# Side-chain replacements in a minibinder for a HicB antitoxin

The target is the type II toxin-antitoxin system HicB family antitoxin from Pelistega suis.

Target sequence: MDILKYRGYEAKIRYSAEDEGLVGEILYINDVIHFFGKNHQEVLLAFHEAVDSYLALCEERGESPNRPFKGSFNIRISPELHKELIRKADHLNISLNQMIASALEQFISHGKH

Starting binder sequence: MSILEQLREIFPDASPQEIVREFMREIRRLPGGRGRPVVLKKDEIRAFGVSPEVQAEAVRRAARRRARELRRRAQ

Co-folded model of the target and the binder:
């Protein structure tokens, strides 16, 4: 399974015998974007066109494009956990964001083993 | 009725991804539809650079294909 990258978007492609070619889909966004090519060169061109057309559509409508990897998201935690995190960040002389990002990075690294 | 609503009636159990795939399959077989990406955003589905008439024909073709498939299963 190949992962394609372009302008901050990722896509996977797979062979489809039914469609007699390569079917692609853009990953990690809420909008659904598919594209197709008969071979690898054609599907790469289709991927680029899909991203470019999607971004142009969003611009024309004055809408923010859905992006997979802004590095920013909202969570809700208990007030007690929130207090403990703030106190720990202060003790370590780092920002709350820095401490949480480090903890998440560590969790992801442990999960790969 | 919108294209998306029509496709949902044709494929009532299909995921958004499956609906987009079925629509793209018919789009690429019609004039001007080859190589055109398909996007579902909010409550709208479209094939980029493809006329409304060709998109409507793609929906009709999807319906006919689905109907043939269902008849085959009933036999």
């Amino acid at each position: 399974m190949d992962i394609l990258k372009y302008r901050g978007y990722e896509a996977k492609i797979r062979y489809s015998a039914e469609d007699e070619g390569l079917v692609g889909e853009i990953l990690y966004i809420n909008d659904v974007i598919h594209f197709f090519g008969k071979n690898h060169q054609e599907v790469l061109l289709a991927f680029h066109e899909a991203v470019d057309s999607y971004l142009a559509l969003c611009e024309e409508r004055g809408e923010s494009p859905n992006r997979p990897f802004k590095g920013s998201f909202n969570i809700r935690i208990s007030p007690e956990l929130h207090k403990e995190l703030i106190r720990k960040a202060d003790h370590l002389n780092i920002s709350l964001n820095q401490m949480i990002a480090s903890a998440l990075e560590q969790f992801i690294s442990h999960g790969k083993h | 009725m919108s294209i998306l609503e029509q496709l949902r009636e044709i494929f009532p159990d299909a995921s958004p991804q499956e609906i987009v795939r079925e629509f793209m399959r018919e789009i690429r077989r019609l004039p001007g539809g080859r190589g055109r990406p398909v996007v579902l955003k909010k409550d709208e589905i479209r094939a980029f650079g493809v006329s409304p008439e060709v998109q409507a024909e793609a929906v009709r073709r999807a319906a006919r294909r689905r109907a043939r498939e269902l008849r085959r299963r009933a036999q």

All structures and binding changes here are computed predictions, not experimental measurements.

## Candidate 1

Changing leucine 40 to isoleucine, in the binder's first strand, was predicted to be harmless. Both residues made a backbone hydrogen bond with target Val32, and both are similarly sized and nonpolar. Target Glu63 lost its salt bridge with binder Lys41 but gained packing against binder Lys42. The starting design remained the best so far.

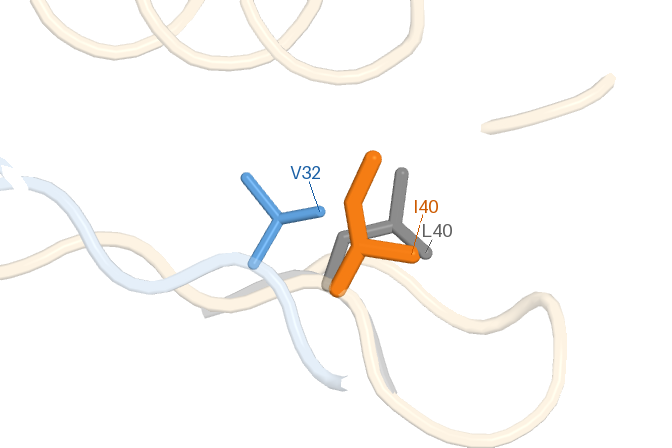
Leucine 40 to isoleucine beside target Val32, with the old side chain gray, the new one orange and target residues blue. Dashes in these pictures mark polar contacts in a single prediction; some don't hold up in repeat predictions, and the text doesn't count them.

## Candidate 2

Methionine 24 to lysine, arginine 25 to glutamate, valine 38 to methionine and arginine 46 to lysine together reduced predicted binding sharply. The binder could not be placed reliably, so only the old contacts offer clues. In its second helix, Met24 had rested against target His34, Phe35 and Phe36, and Arg25 had formed salt bridges with target Glu18 and Asp19. A charge on that aromatic patch and an acid facing acids are both plausible causes.

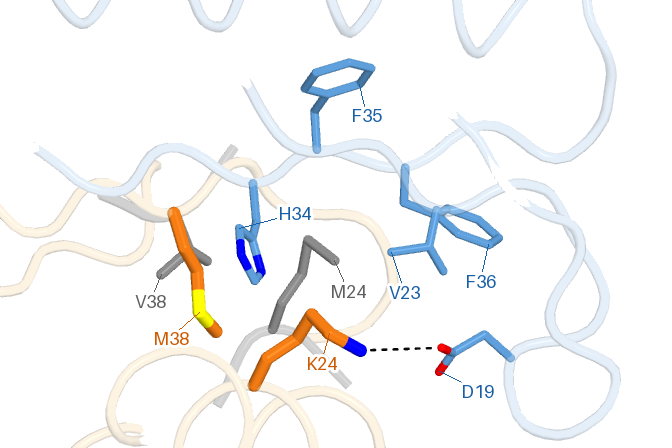
Methionine 24 to lysine and valine 38 to methionine, with target Asp19, Val23, His34, Phe35 and Phe36.

## Candidate 3

With lysine 41 to proline, the modelled interface deteriorated badly. Binder Lys41, in the first strand, had lain against target Asp31, Cys58 and Glu63, forming salt bridges with the acids. Proline only grazed target Asp31, Leu57 and Arg61, and binder Lys42 also lost its bridge to Glu63. The missing charge probably mattered, as may proline's poor fit in strands.

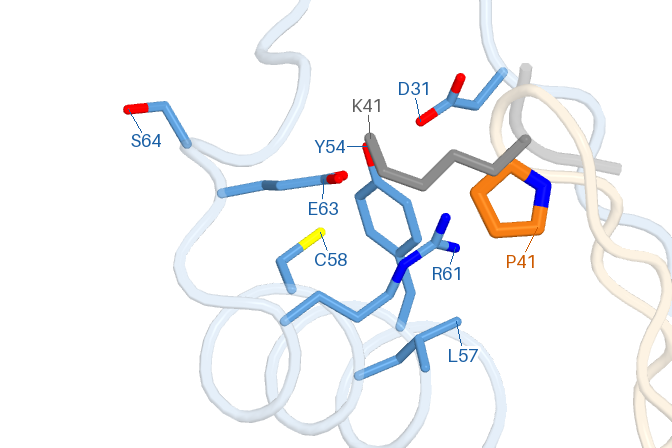
Lysine 41 to proline, with target Asp31, Tyr54, Leu57, Cys58, Arg61 and Glu63.

## Candidate 4

Leucine 40 to arginine was predicted to diminish binding. The backbone hydrogen bond to target Val32 survived, but the salt bridge between binder Lys42 and target Glu63 disappeared. A long, charged side chain may support this stretch of strand less well than leucine.

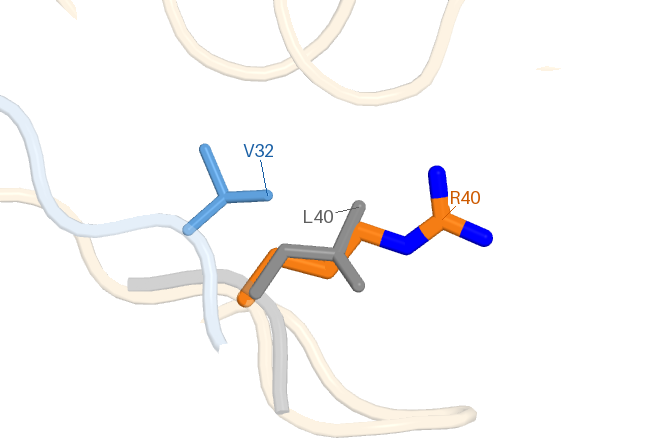
Leucine 40 to arginine, beside target Val32.

## Candidate 5

Leucine 40 to glutamate was predicted to be harmful. The backbone bond to target Val32 persisted, and the contacts did not explain the decline. With isoleucine tolerated and either charge disfavored, the position seemed to prefer a nonpolar side chain.

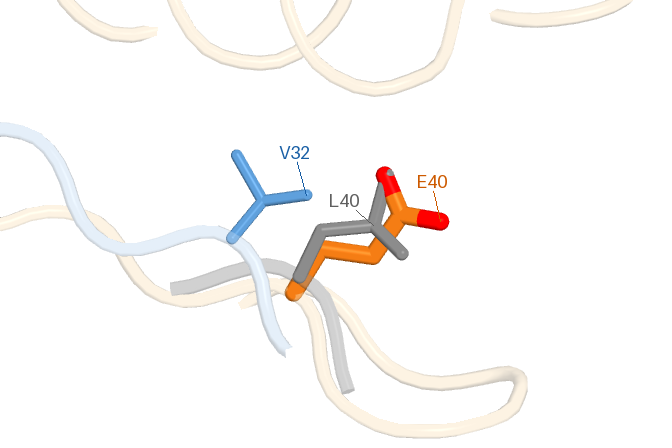
Leucine 40 to glutamate, beside target Val32.

## Candidate 6

Valine 20 to isoleucine, arginine 25 to aspartate, valine 38 to isoleucine and lysine 41 to isoleucine were jointly predicted to be very harmful. Binder Ile20 and Ile38 kept their predecessors' contacts, but Asp25 had no lasting hold on the target. Binder Ile41 touched target Asp31, Tyr54 and Leu57 without lysine's salt bridges.

Some contacts shifted: binder Arg29 paired with target Glu18, and binder Arg34 took over from Arg28 in bonding to the backbone of target Asp19. Losing positive charge at 25 and 41 likely outweighed such gains, though neither replacement was isolated.

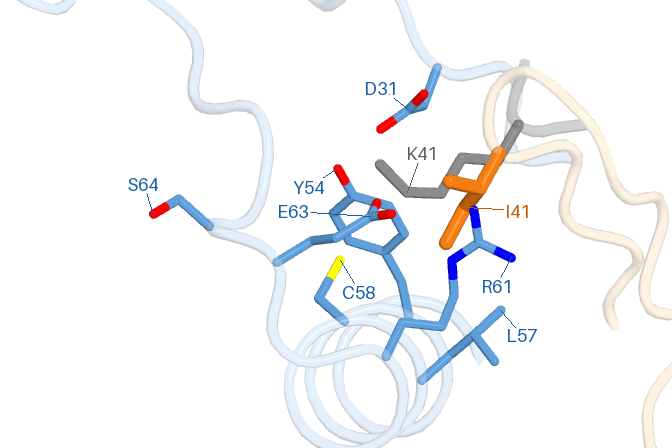
Lysine 41 to isoleucine, with target Asp31, Tyr54, Leu57, Cys58, Arg61 and Glu63.

## Candidate 7

Predicted binding was reduced by valine 38 to asparagine, in the first strand. The backbone hydrogen bond to target His34 remained, and binder Arg46 even gained a salt bridge with target Glu60, so the contacts did not account for the result. Asparagine favors strands less than valine does, which may have unsettled the pairing.

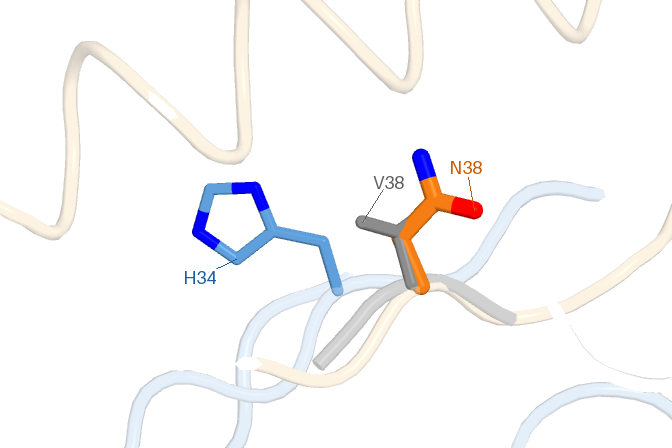
Valine 38 to asparagine, beside target His34.

## Candidate 8

Glutamine 17 to lysine, in the second helix, left predicted binding essentially unchanged. Lysine kept the contact with target Val32 and added packing and a salt bridge with target Glu25. Such a pair may gain little if it is exposed to water. The replacement was not kept.

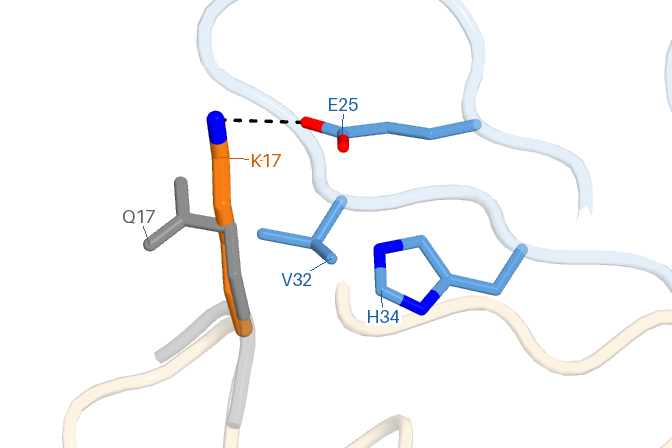
Glutamine 17 to lysine, with target Glu25, Val32 and His34.

## Candidate 9

Glutamine 17 to methionine, arginine 25 to asparagine, arginine 28 to aspartate and arginine 65 to histidine were predicted to diminish binding severely. No dependable bound arrangement emerged. Binder Arg25, Arg28 and the third helix's Arg65 had all formed salt bridges with the target's Glu18–Asp19 loop. Removing them while adding an acid probably spoiled that charge match, but individual effects could not be separated.

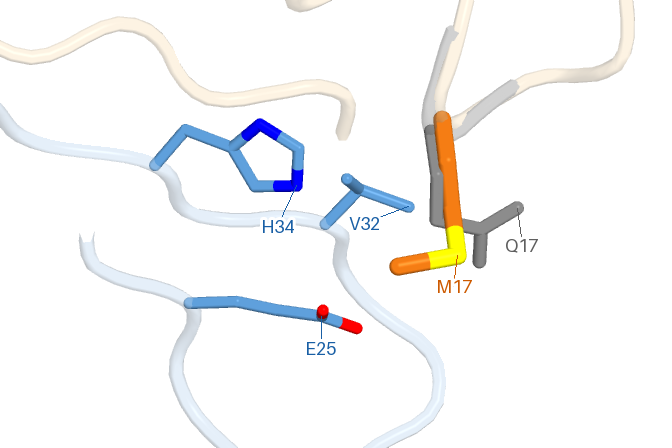
Glutamine 17 to methionine, with target Glu25, Val32 and His34.

## Candidate 10

The modelled interface deteriorated with valine 20 to leucine. This second-helix position still touched target Val32 and His34, and binder Arg46 gained a salt bridge with target Glu60. The contacts showed no clear cause; perhaps the larger leucine fitted less comfortably against the target's strand.

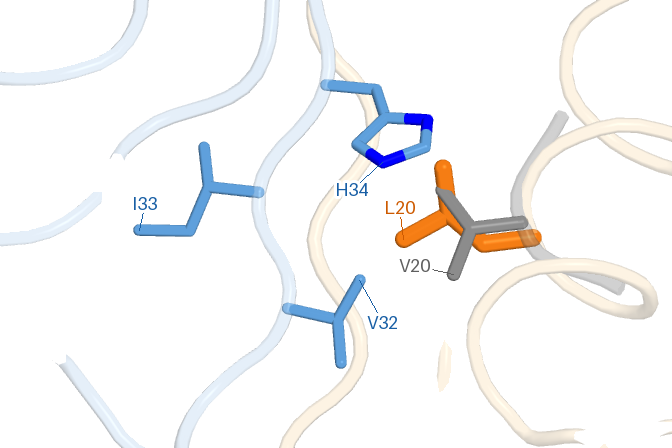
Valine 20 to leucine, with target Val32, Ile33 and His34.

## Candidate 11

Methionine 24 to asparagine, arginine 28 to histidine, proline 37 to lysine and arginine 65 to histidine greatly reduced predicted binding. The binder's placement became too uncertain to assign contacts. Its Met24 and Arg28 had both leaned on target Phe36, and its loop residue Pro37 on target Glu49 and Ala50. Disrupted packing and the loss of arginines facing the acidic loop could each have contributed.

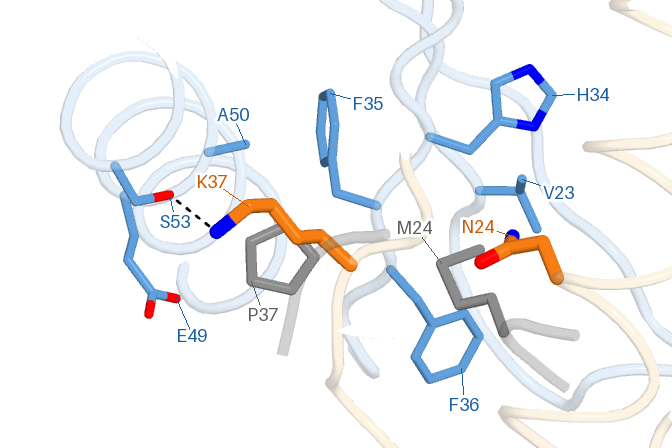
Proline 37 to lysine and methionine 24 to asparagine, with target Val23, His34, Phe35, Phe36, Glu49, Ala50 and Ser53.

## Candidate 12

Valine 39 to isoleucine, in the first strand, was predicted to boost binding. Valine had touched only target Ile33, whereas isoleucine also reached Ser53 and Tyr54 on the target's helix. The extra carbon apparently filled space between strand and helix while keeping a strand-friendly shape. This became the best design so far.

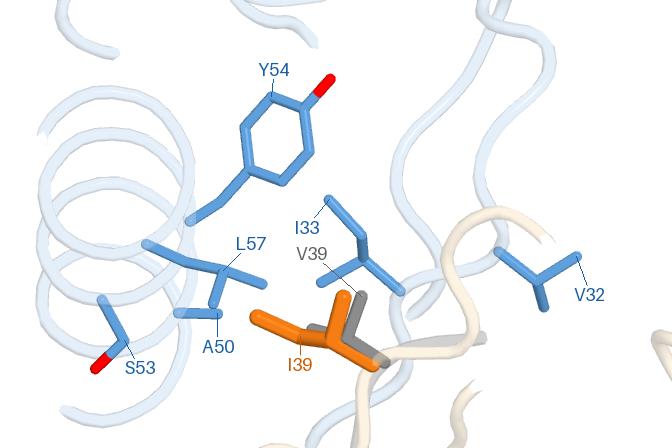
Valine 39 to isoleucine, with target Val32, Ile33, Ala50, Ser53, Tyr54 and Leu57.

## Candidate 13

Glycine 33 to methionine, isoleucine 39 to methionine, lysine 41 to arginine and valine 54 to threonine together improved predicted binding. Binder Met39 kept target Ile33 and Tyr54 and exchanged Ser53 for Leu57. Binder Arg41 gave up packing against target Cys58 and Glu63 but retained the salt bridges to Asp31 and Glu63. It added hydrogen bonds to target Tyr54 and the Ser64 backbone, as arginine's broad, donor-rich tip allows.

Binder positions 33, in a loop, and 54, in the third helix, made no stable target contact before or after. Elsewhere, binder Pro37, Arg46 and Phe48 newly touched target Phe35, Leu57 and Tyr54, respectively, and binder Arg34 no longer sat against the like-charged target Lys38. Positions 39 and 41 offered the most direct explanation, but credit could not be divided. The whole set was carried into the new best design so far.

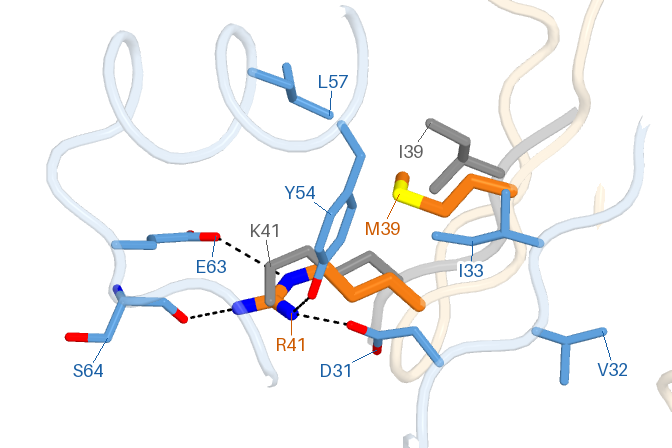
Lysine 41 to arginine and isoleucine 39 to methionine, with target Asp31, Ile33, Tyr54, Leu57, Glu63 and Ser64.

## Candidate 14

Arginine 36 to tyrosine, in the loop before the first strand, was predicted to be harmless. Arginine's salt bridge with target Glu49 vanished, tyrosine found no regular partner, and binder Arg21 lost its bridge to target Asp19. Those pairs seemed dispensable here, but with no gain the replacement was dropped.

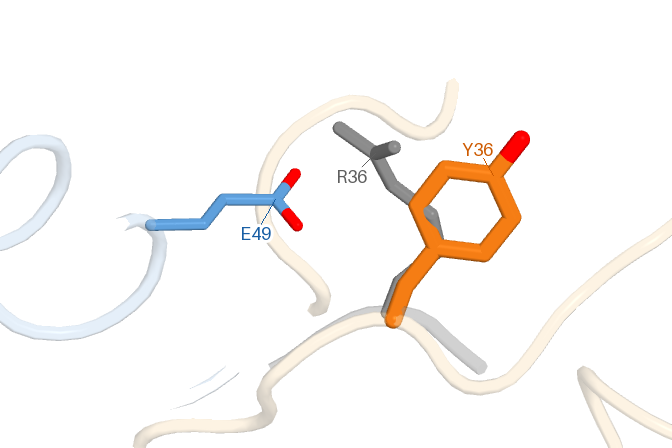
Arginine 36 to tyrosine, beside target Glu49.

## Candidate 15

After arginine 36 to isoleucine, leucine 40 to alanine, glutamate 44 to asparagine and arginine 46 to lysine, the modelled interface deteriorated greatly. Binder positions 36 and 44 lost their salt bridges with target Glu49 and Arg61, respectively. Binder Ala40 kept the backbone bond to target Val32, and Lys46 still touched target Leu57, without arginine's close approach to Arg61.

Binder Arg41 also lost its hydrogen bonds to target Tyr54 and Ser64, and Pro37 left target Phe35. Since the Glu49 bridge had seemed dispensable, reduced bulk at 40 or lost charge at 44 were likelier causes, though neither was tested alone.

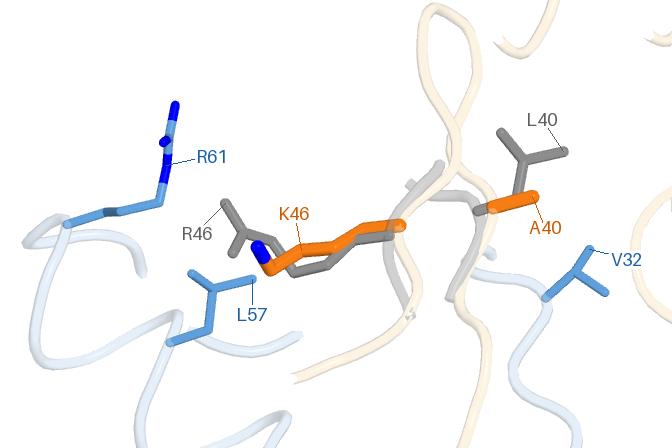
Arginine 46 to lysine and leucine 40 to alanine, with target Val32, Leu57 and Arg61.

## Candidate 16

Predicted binding was about the same with glutamate 44 to aspartate, in the second strand. The shorter acid still formed the salt bridge with target Arg61, suggesting that either length served. Glutamate was retained.

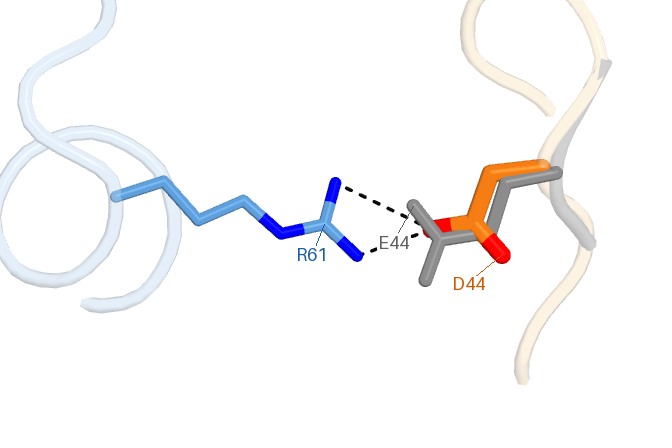
Glutamate 44 to aspartate, beside target Arg61.

## The final design and what the target favors

Candidate 13 was the best overall, with a confidently modelled interface and much better predicted binding than the start. It carried glycine 33 to methionine, valine 39 to methionine (by way of isoleucine), lysine 41 to arginine and valine 54 to threonine.

Final binder sequence: MSILEQLREIFPDASPQEIVREFMREIRRLPGMRGRPVMLRKDEIRAFGVSPETQAEAVRRAARRRARELRRRAQ

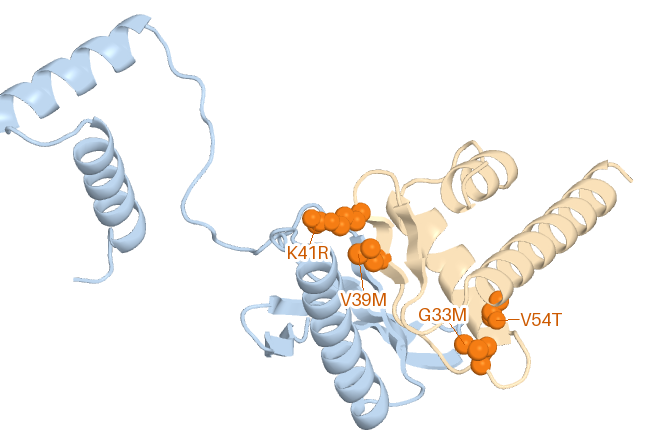
The final complex, with the target pale blue, the binder pale orange and side chains differing from the start as orange spheres.

The predictions favored a binder strand paired with target Val32 and His34, with valine over asparagine at binder position 38 and leucine or isoleucine at 40. Position 39 preferred a nonpolar side chain long enough to reach from target Ile33 to Tyr54. Position 41 suited a long positive residue bridging target Asp31 and Glu63, with arginine in the best design.

On the binder's helix, they favored valine over leucine at 20. Evidence from combined replacements also supported keeping Met24 on the target's aromatic patch, Arg25 and Arg28 facing target Glu18 and Asp19, and an acid at 44 opposite target Arg61. Binder positions 17 and 36 looked more forgiving. The predictions argued against proline at 41, either charge at 40, and stripping positive charge from the face that meets the target's acidic loop.